The target is the type IX secretion system membrane protein PorP/SprF from Cytophagales: MKNYFAAVLIFFCLSASAQQDPLYSQYLNNPFVLNPAYAGLTNNLNFSLGYRSQWAGFEGSPKTINFNSHISLHDNKMGAGLMVISDQIGNSTINEIFGSYSYRINVTDSKILSFGLQAGIANYQIDNSKVNPFDSGDPLFQGNNSETKPSFGFGAILKDDKFFISLSVPRMLSTTIETQGKQASLYTQHYYLMGSYLFFLSERIRFKPSTLLKFVSGAPASVDLNASFIINEKYQAGLLTRSFNTYGLFVQALWNDSFRFGYTFEMPTGSSVGTNFTSHEITIGYRLNALGFHRNNGVLSY

The starting design was a 75-residue minibinder: MSQFEEVFDLLLEINKDDPEIVELLKKAKKKTKKLLKEGHEHAAQHLTHAIIVAQNHGNKETIKMLARQLIRVEQ

Predicted structure:
Amino acid sequence: MKNYFAAVLIFFCLSASAQQDPLYSQYLNNPFVLNPAYAGLTNNLNFSLGYRSQWAGFEGSPKTINFNSHISLHDNKMGAGLMVISDQIGNSTINEIFGSYSYRINVTDSKILSFGLQAGIANYQIDNSKVNPFDSGDPLFQGNNSETKPSFGFGAILKDDKFFISLSVPRMLSTTIETQGKQASLYTQHYYLMGSYLFFLSERIRFKPSTLLKFVSGAPASVDLNASFIINEKYQAGLLTRSFNTYGLFVQALWNDSFRFGYTFEMPTGSSVGTNFTSHEITIGYRLNALGFHRNNGVLSY
Amino acid sequence: MSQFEEVFDLLLEINKDDPEIVELLKKAKKKTKKLLKEGHEHAAQHLTHAIIVAQNHGNKETIKMLARQLIRVEQ
Repeated sequence: MKNYFAAVLIFFCLSASAQQDPLYSQYLNNPFVLNPAYAGLTNNLNFSLGYRSQWAGFEGSPKTINFNSHISLHDNKMGAGLMVISDQIGNSTINEIFGSYSYRINVTDSKILSFGLQAGIANYQIDNSKVNPFDSGDPLFQGNNSETKPSFGFGAILKDDKFFISLSVPRMLSTTIETQGKQASLYTQHYYLMGSYLFFLSERIRFKPSTLLKFVSGAPASVDLNASFIINEKYQAGLLTRSFNTYGLFVQALWNDSFRFGYTFEMPTGSSVGTNFTSHEITIGYRLNALGFHRNNGVLSY
Repeated sequence: MSQFEEVFDLLLEINKDDPEIVELLKKAKKKTKKLLKEGHEHAAQHLTHAIIVAQNHGNKETIKMLARQLIRVEQ
């Protein structure tokens, strides 16, 4: 065990990958977008497709598409997952594909500790087509800037029926500029610490406050706070804030036992982004019991 | 000095012979600090990273385009 832990740490230290963490609200009900340890933790086969348009109405505003799937394996002792992402701001696009693996142990009769790893590739593209209005035949102005790099992430989750604690680094990123013996690096690693608790207010109504702490080198620590009500294990509505500079509301509904629909509205309130530039995120999910031990658990199970 | 400031300072030194890039990068650096203070690190990181990729390919017109996009986020 110690040798594998040291090898994993050395591997991350040697990584030269460049990566960005897209912004999501769907992590509130799908932590898999932030933490590979979540793979299969719902004890079913789960598919999710999310679309986020941030600061709508601003030309070149951030847009993110995320497709993911994860499955519980081996009597819920292991999980596997896949994630495909396209994240665009202006003429810059990052496309990613990850495979995930999780393994979990019972710490007590009621508490599960899950560990997860993910690995994949990130492709960075910049569209140069609008840069050369007059010399369309000039080869110097026809090339796209594109780089493809490996990406790795890890995480851990401790949960039971009422609480959820998550620690993750979904992407190890390092991008370097170098000139004449000088070098600067941009680390885009996000360290996430998420906590959530489920209060049973009645047989039909549950209350779920949660928080997400985010650490990125070179920026102040930031916090997301949210709280929601879950009704009949099928309907959820809540509020969120991001560092008290963005406020939003979200809803989610489960159609029959299989389909989920989620929507989030966000409005920035700081001085760096105008309040008219609202953000919208839609999530559609599908789940099924593909193996004999699989069980669907309503929206409480994420 | 934050790593974002170090990146922009190096970009400014590399491109010191192009006054338009220098002006755009100075404005982009200021905007990035404001975005980071207000919790908009995703946009700041994405666009800063794209500028680094463009710099690594030596594409000065792409650097100008990306810097303008970063500056305009507030609009």

The site spanned several target strands and their neighbouring loops. Binder helix 3 lay across the strands, meeting target Asp87, Ile89, Ile126 and Thr175, while helix 1 covered the target stretch from Ile177 to Tyr187. The binder's tail and the loop before helix 3 faced the target loops carrying Trp55 and Ser272. Every structure and binding outcome described here was computed, and none was measured. Each variant was built on the best design so far, called the reference, and compared with it.

In predicted binding, binder Glu74 to Phe was an improvement over the starting design. In the tail, the glutamate had rested against target Ser272, whereas the phenylalanine lay against Trp55 and Val273. An aromatic ring probably suited these nonpolar neighbours better than a carboxylate did. Helix 2 lost its contacts with target Ser271, but the variant became the reference.

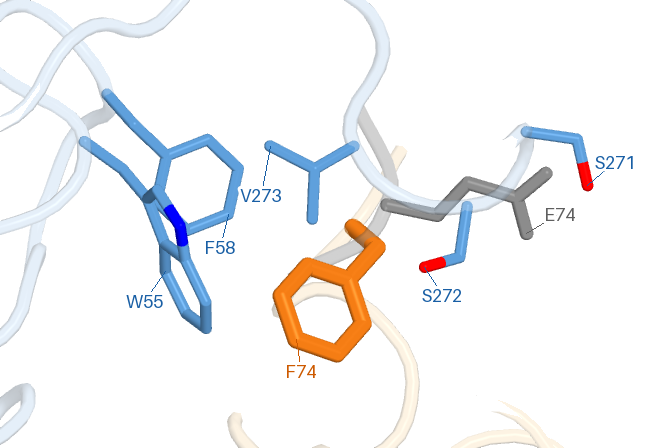
Binder Glu74 to Phe, with the old side chain in gray, the new one in orange, and target residues including Trp55, Ser272 and Val273 in blue. Each close-up shows one of several predicted models, with close polar atoms joined by dashes; the text counts only contacts that most of the models share.

Binder Ala43 to Ile, in helix 3, was predicted to bind more tightly than the reference. The alanine had scarcely reached target Ile89, while the isoleucine settled against both Ile89 and Trp55. The larger hydrophobic side chain presumably filled spare room between them. This edit was carried forward.

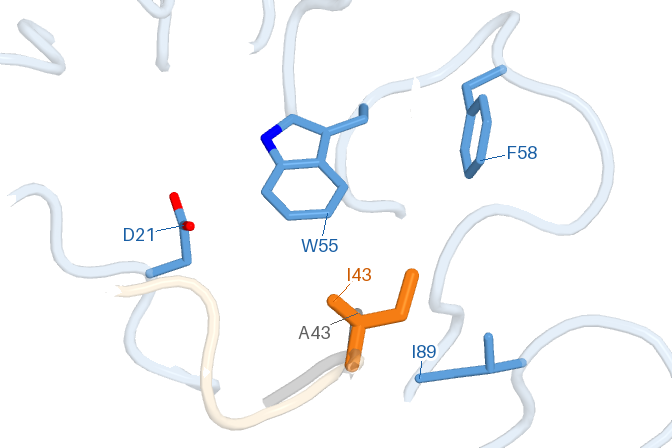
Binder Ala43 to Ile, with target Asp21, Trp55, Phe58 and Ile89.

Changing binder Asn59 to Leu weakened the modelled affinity, and the edit was dropped. From the loop after helix 3, the asparagine had only brushed target Asn128, Asn132 and Asn145. Leucine made firmer contact with Asn145, but a nonpolar group may have been a poor match for these amides. Farther off, binder Glu38 and Gly39 lost backbone hydrogen bonds to the target loop carrying Gln19 and Asp21.

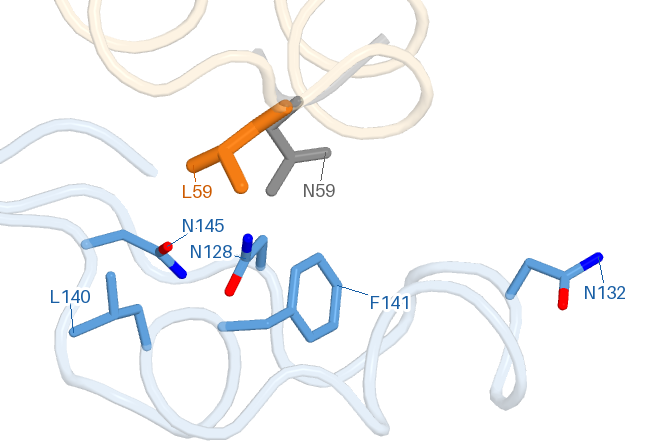
Binder Asn59 to Leu, near target Asn128, Asn132 and Asn145.

With binder Ile14 to His and Ile43 to Met in place, predicted binding fell sharply. In helix 1, His14 kept the isoleucine's contact with target Thr179 and added hydrogen bonds to it and to the Glu178 backbone. Met43 reached beyond target Trp55 and Ile89 to Phe58 and Pro62. These gains did not explain the fall, although binder Glu13 lost its salt bridge to target Lys182. Neither edit could be blamed alone, and neither was kept.

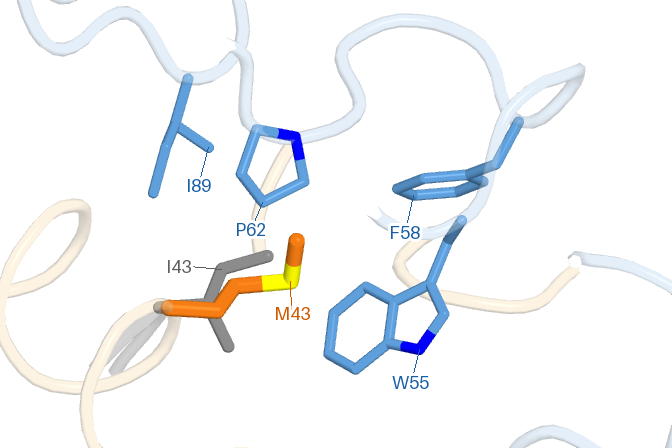
Binder Ile43 to Met, with target Trp55, Phe58, Pro62 and Ile89.

A binder carrying His46 to Arg was expected to underperform the reference by a wide margin. This helix 3 histidine had nestled among target Gln88, Ile89 and Ile94, hydrogen bonding to Asp87 and Ser92. Arginine formed a salt bridge with Asp87 but no longer sat closely against Gln88 or Ser92. The fit of the compact ring seemed to matter more than charge pairing, and histidine stayed.

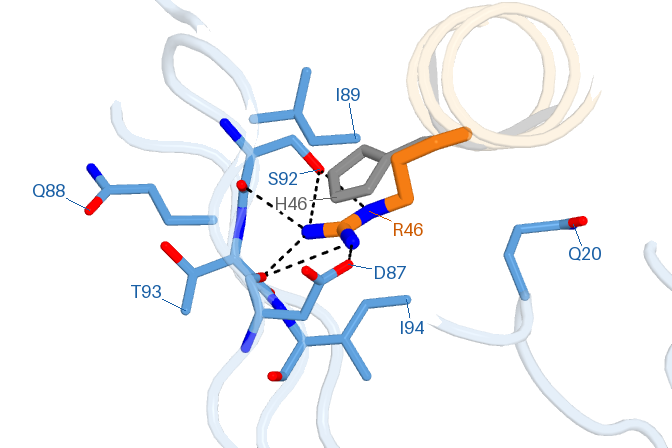
Binder His46 to Arg, among target Asp87, Gln88, Ile89, Ser92 and Ile94.

After binder Ile14 to Met, computed binding moved downward from the reference. Methionine preserved the contact with target Thr179 and also reached Ile177, while binder Ile52 lost its own contact with Ile177. The flexible side chain may simply have competed with an existing partner. Ile14 was retained.

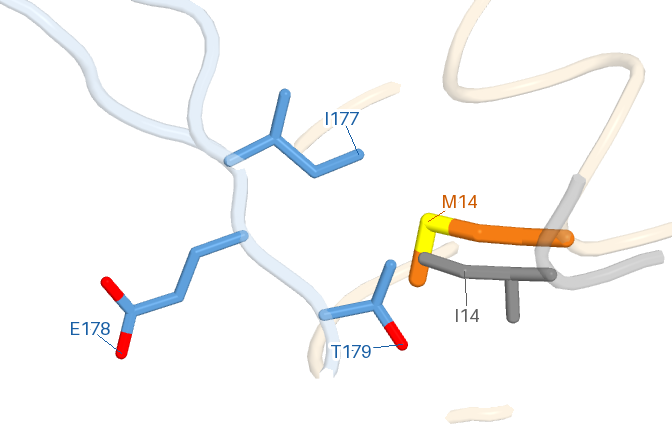
Binder Ile14 to Met, with target Ile177, Glu178 and Thr179.

For predicted binding, binder Val7 to Arg was a large step backward and was set aside. The helix 1 valine had sat against target Ala184, whereas arginine hydrogen bonded to Ser185 and Thr188. Meanwhile binder Gln3 and Phe4 came away from target Leu186. Accommodating the long, charged side chain probably unseated the start of the helix.

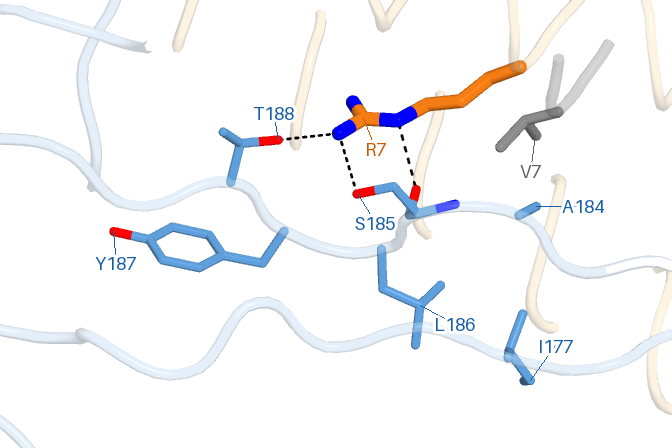
Binder Val7 to Arg, near target Ala184, Ser185, Leu186 and Thr188.

Binder Phe74 to Arg was modelled as binding more loosely than the reference. Arginine still touched target Trp55 but gave up the ring's contacts with Ser272 and Val273, and binder His40 lost its hydrogen bond to Ser272. Phenylalanine stayed, having outranked side chains of either charge, which suggested a preference for nonpolar surface here.

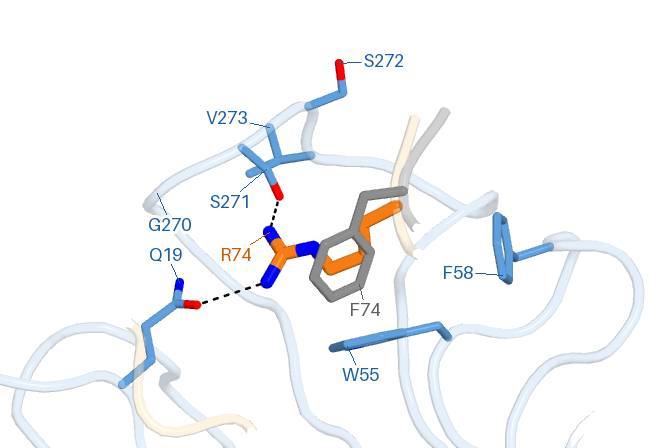
Binder Phe74 to Arg, near target Trp55, Ser272 and Val273.

Changing binder Asn59 to Tyr greatly weakened the predicted affinity. The ring leaned on target Leu140 and Asn145, where asparagine had made only glancing contacts, but binder His57 and Thr62 parted from target Asn145 and Asn128, respectively. As with leucine, a bulkier, less polar residue seemed to disturb the binder's seating. Asn59 remained.

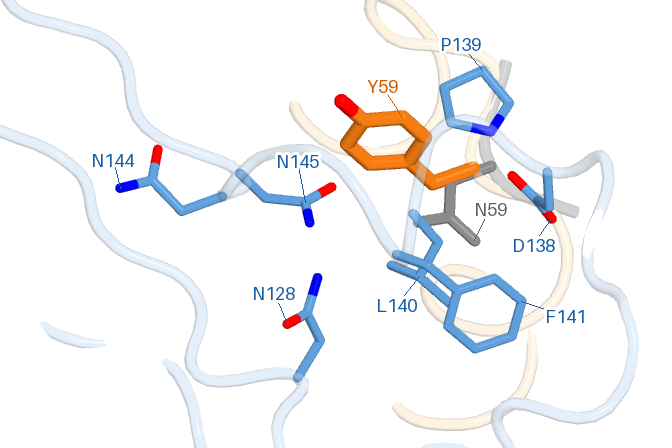
Binder Asn59 to Tyr, near target Asn128, Leu140 and Asn145.

With binder Ile52 to Gly in place, modelled binding fell, so the reference stood. From helix 3, isoleucine had covered target Thr175, Thr176, Ile177 and Leu186, and glycine merely grazed the last two. The edit removed hydrophobic contact and may also have made the helix less stable.

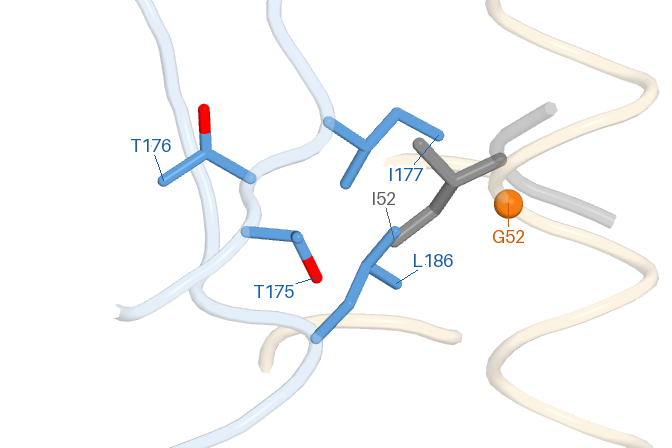
Binder Ile52 to Gly, with target Thr175, Thr176, Ile177 and Leu186.

A binder carrying both Gln45 to Ser and Arg72 to Lys was expected to outbind the reference. In helix 3, glutamine had touched target Thr188 and hydrogen bonded to His190. The shorter serine bonded to Thr188, and binder Glu41 took up His190 while losing its salt bridge to target Lys214. In helix 4, both arginine and lysine only skimmed target Phe58. The rearranged hydrogen bonds may have helped, but neither edit was tested alone. Both passed into the new reference.

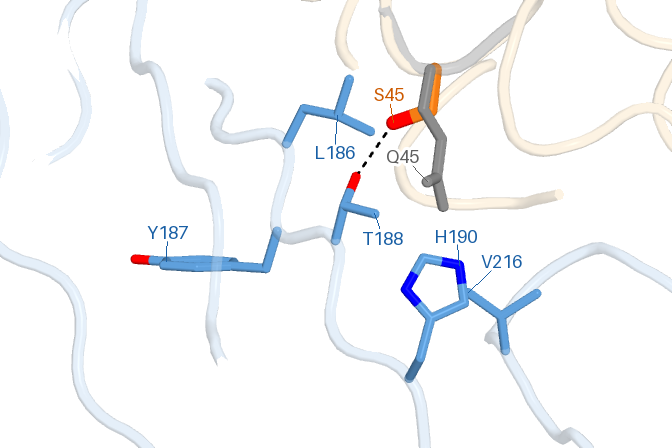
Binder Gln45 to Ser, near target Leu186, Thr188 and His190.

After binder Met1 to Ser, predicted binding moved downward, and the edit was not kept. The terminal methionine had hardly touched target Gly218, and serine found no consistent partner. Distant contacts shifted a little, but offered no clear explanation.

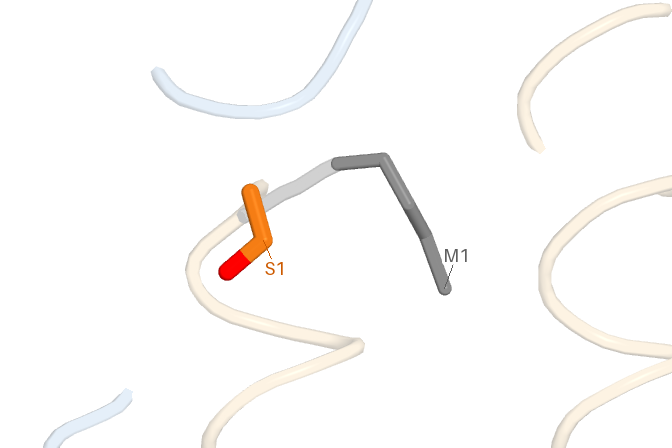
Binder Met1 to Ser, with the old binder laid onto the new pose and no target residue close enough to draw.

In computed binding, binder Gly39 to Tyr together with His46 to Met was a major step backward. In the loop before helix 3, Gly39 had made backbone hydrogen bonds with target Gln19 and Asp21, while His46 had bonded to target Asp87 and Ser92. The variant could not be placed reliably, leaving its new contacts unknown. Tyrosine might have strained the loop, and methionine lacks the polar ring of histidine, but their effects could not be separated. Both were discarded.

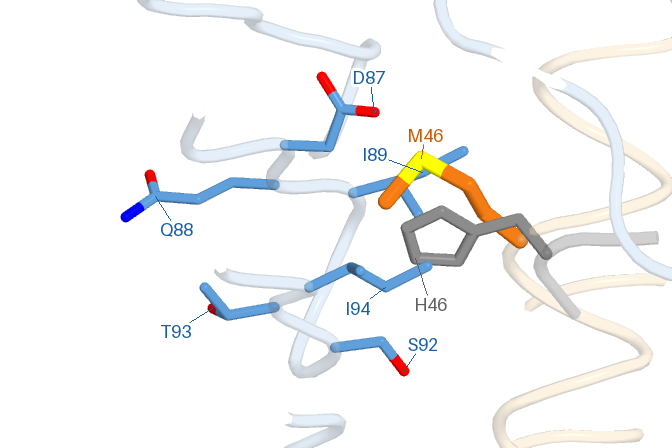
Binder His46 to Met, with target residues including Asp87, Ile89 and Ser92.

Binder Leu36 to His with Ala50 to Leu was predicted to bind far more loosely than the reference. Leu36, in helix 2, had contacted target Gly218, and Ala50, in helix 3, had lain against target Ile126. Again no trustworthy arrangement of the complex emerged. Added polarity at position 36 or crowding at position 50 could have been responsible, and neither edit was adopted.

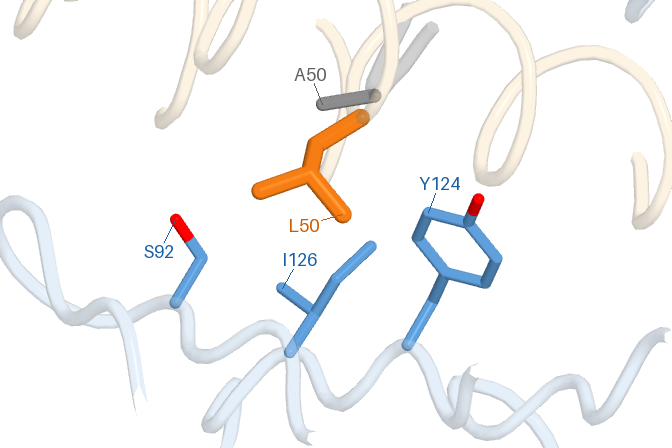
Binder Ala50 to Leu, with target Ser92, Tyr124 and Ile126.

The best design overall combined Ala43 to Ile, Gln45 to Ser, Arg72 to Lys and Glu74 to Phe. It ranked far above the start in predicted binding, and its interface was modelled with confidence.

Its sequence was: MSQFEEVFDLLLEINKDDPEIVELLKKAKKKTKKLLKEGHEHIASHLTHAIIVAQNHGNKETIKMLARQLIKVFQ

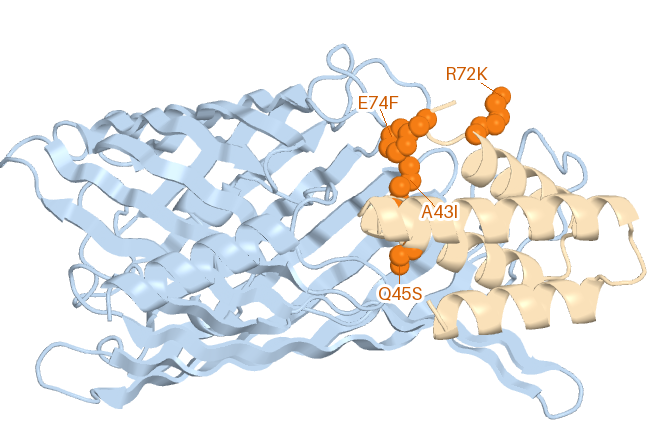
The final complex, with the target in pale blue, the binder in pale orange and the side chains that differ from the start as orange spheres.

Against this target, the predictions favored a closely fitted binder helix 3: histidine at 46 bonding to target Asp87 and Ser92, isoleucine at 43 against Ile89, and a hydrophobic side chain at 52 over Ile177 and Leu186. On the flanks they favored an aromatic ring at binder 74 beside target Trp55 and Val273, and branched nonpolar residues at binder 7 and 14. Binder Ser45 and Lys72 were favored as a pair, and the case for keeping Leu36, Gly39 and Ala50 likewise rested on double edits. The predictions argued against arginine at binder 7 or 46, charge at 74, glycine at 52, serine at 1 and bulky replacements for Asn59. An added contact often failed to help when established ones were lost elsewhere.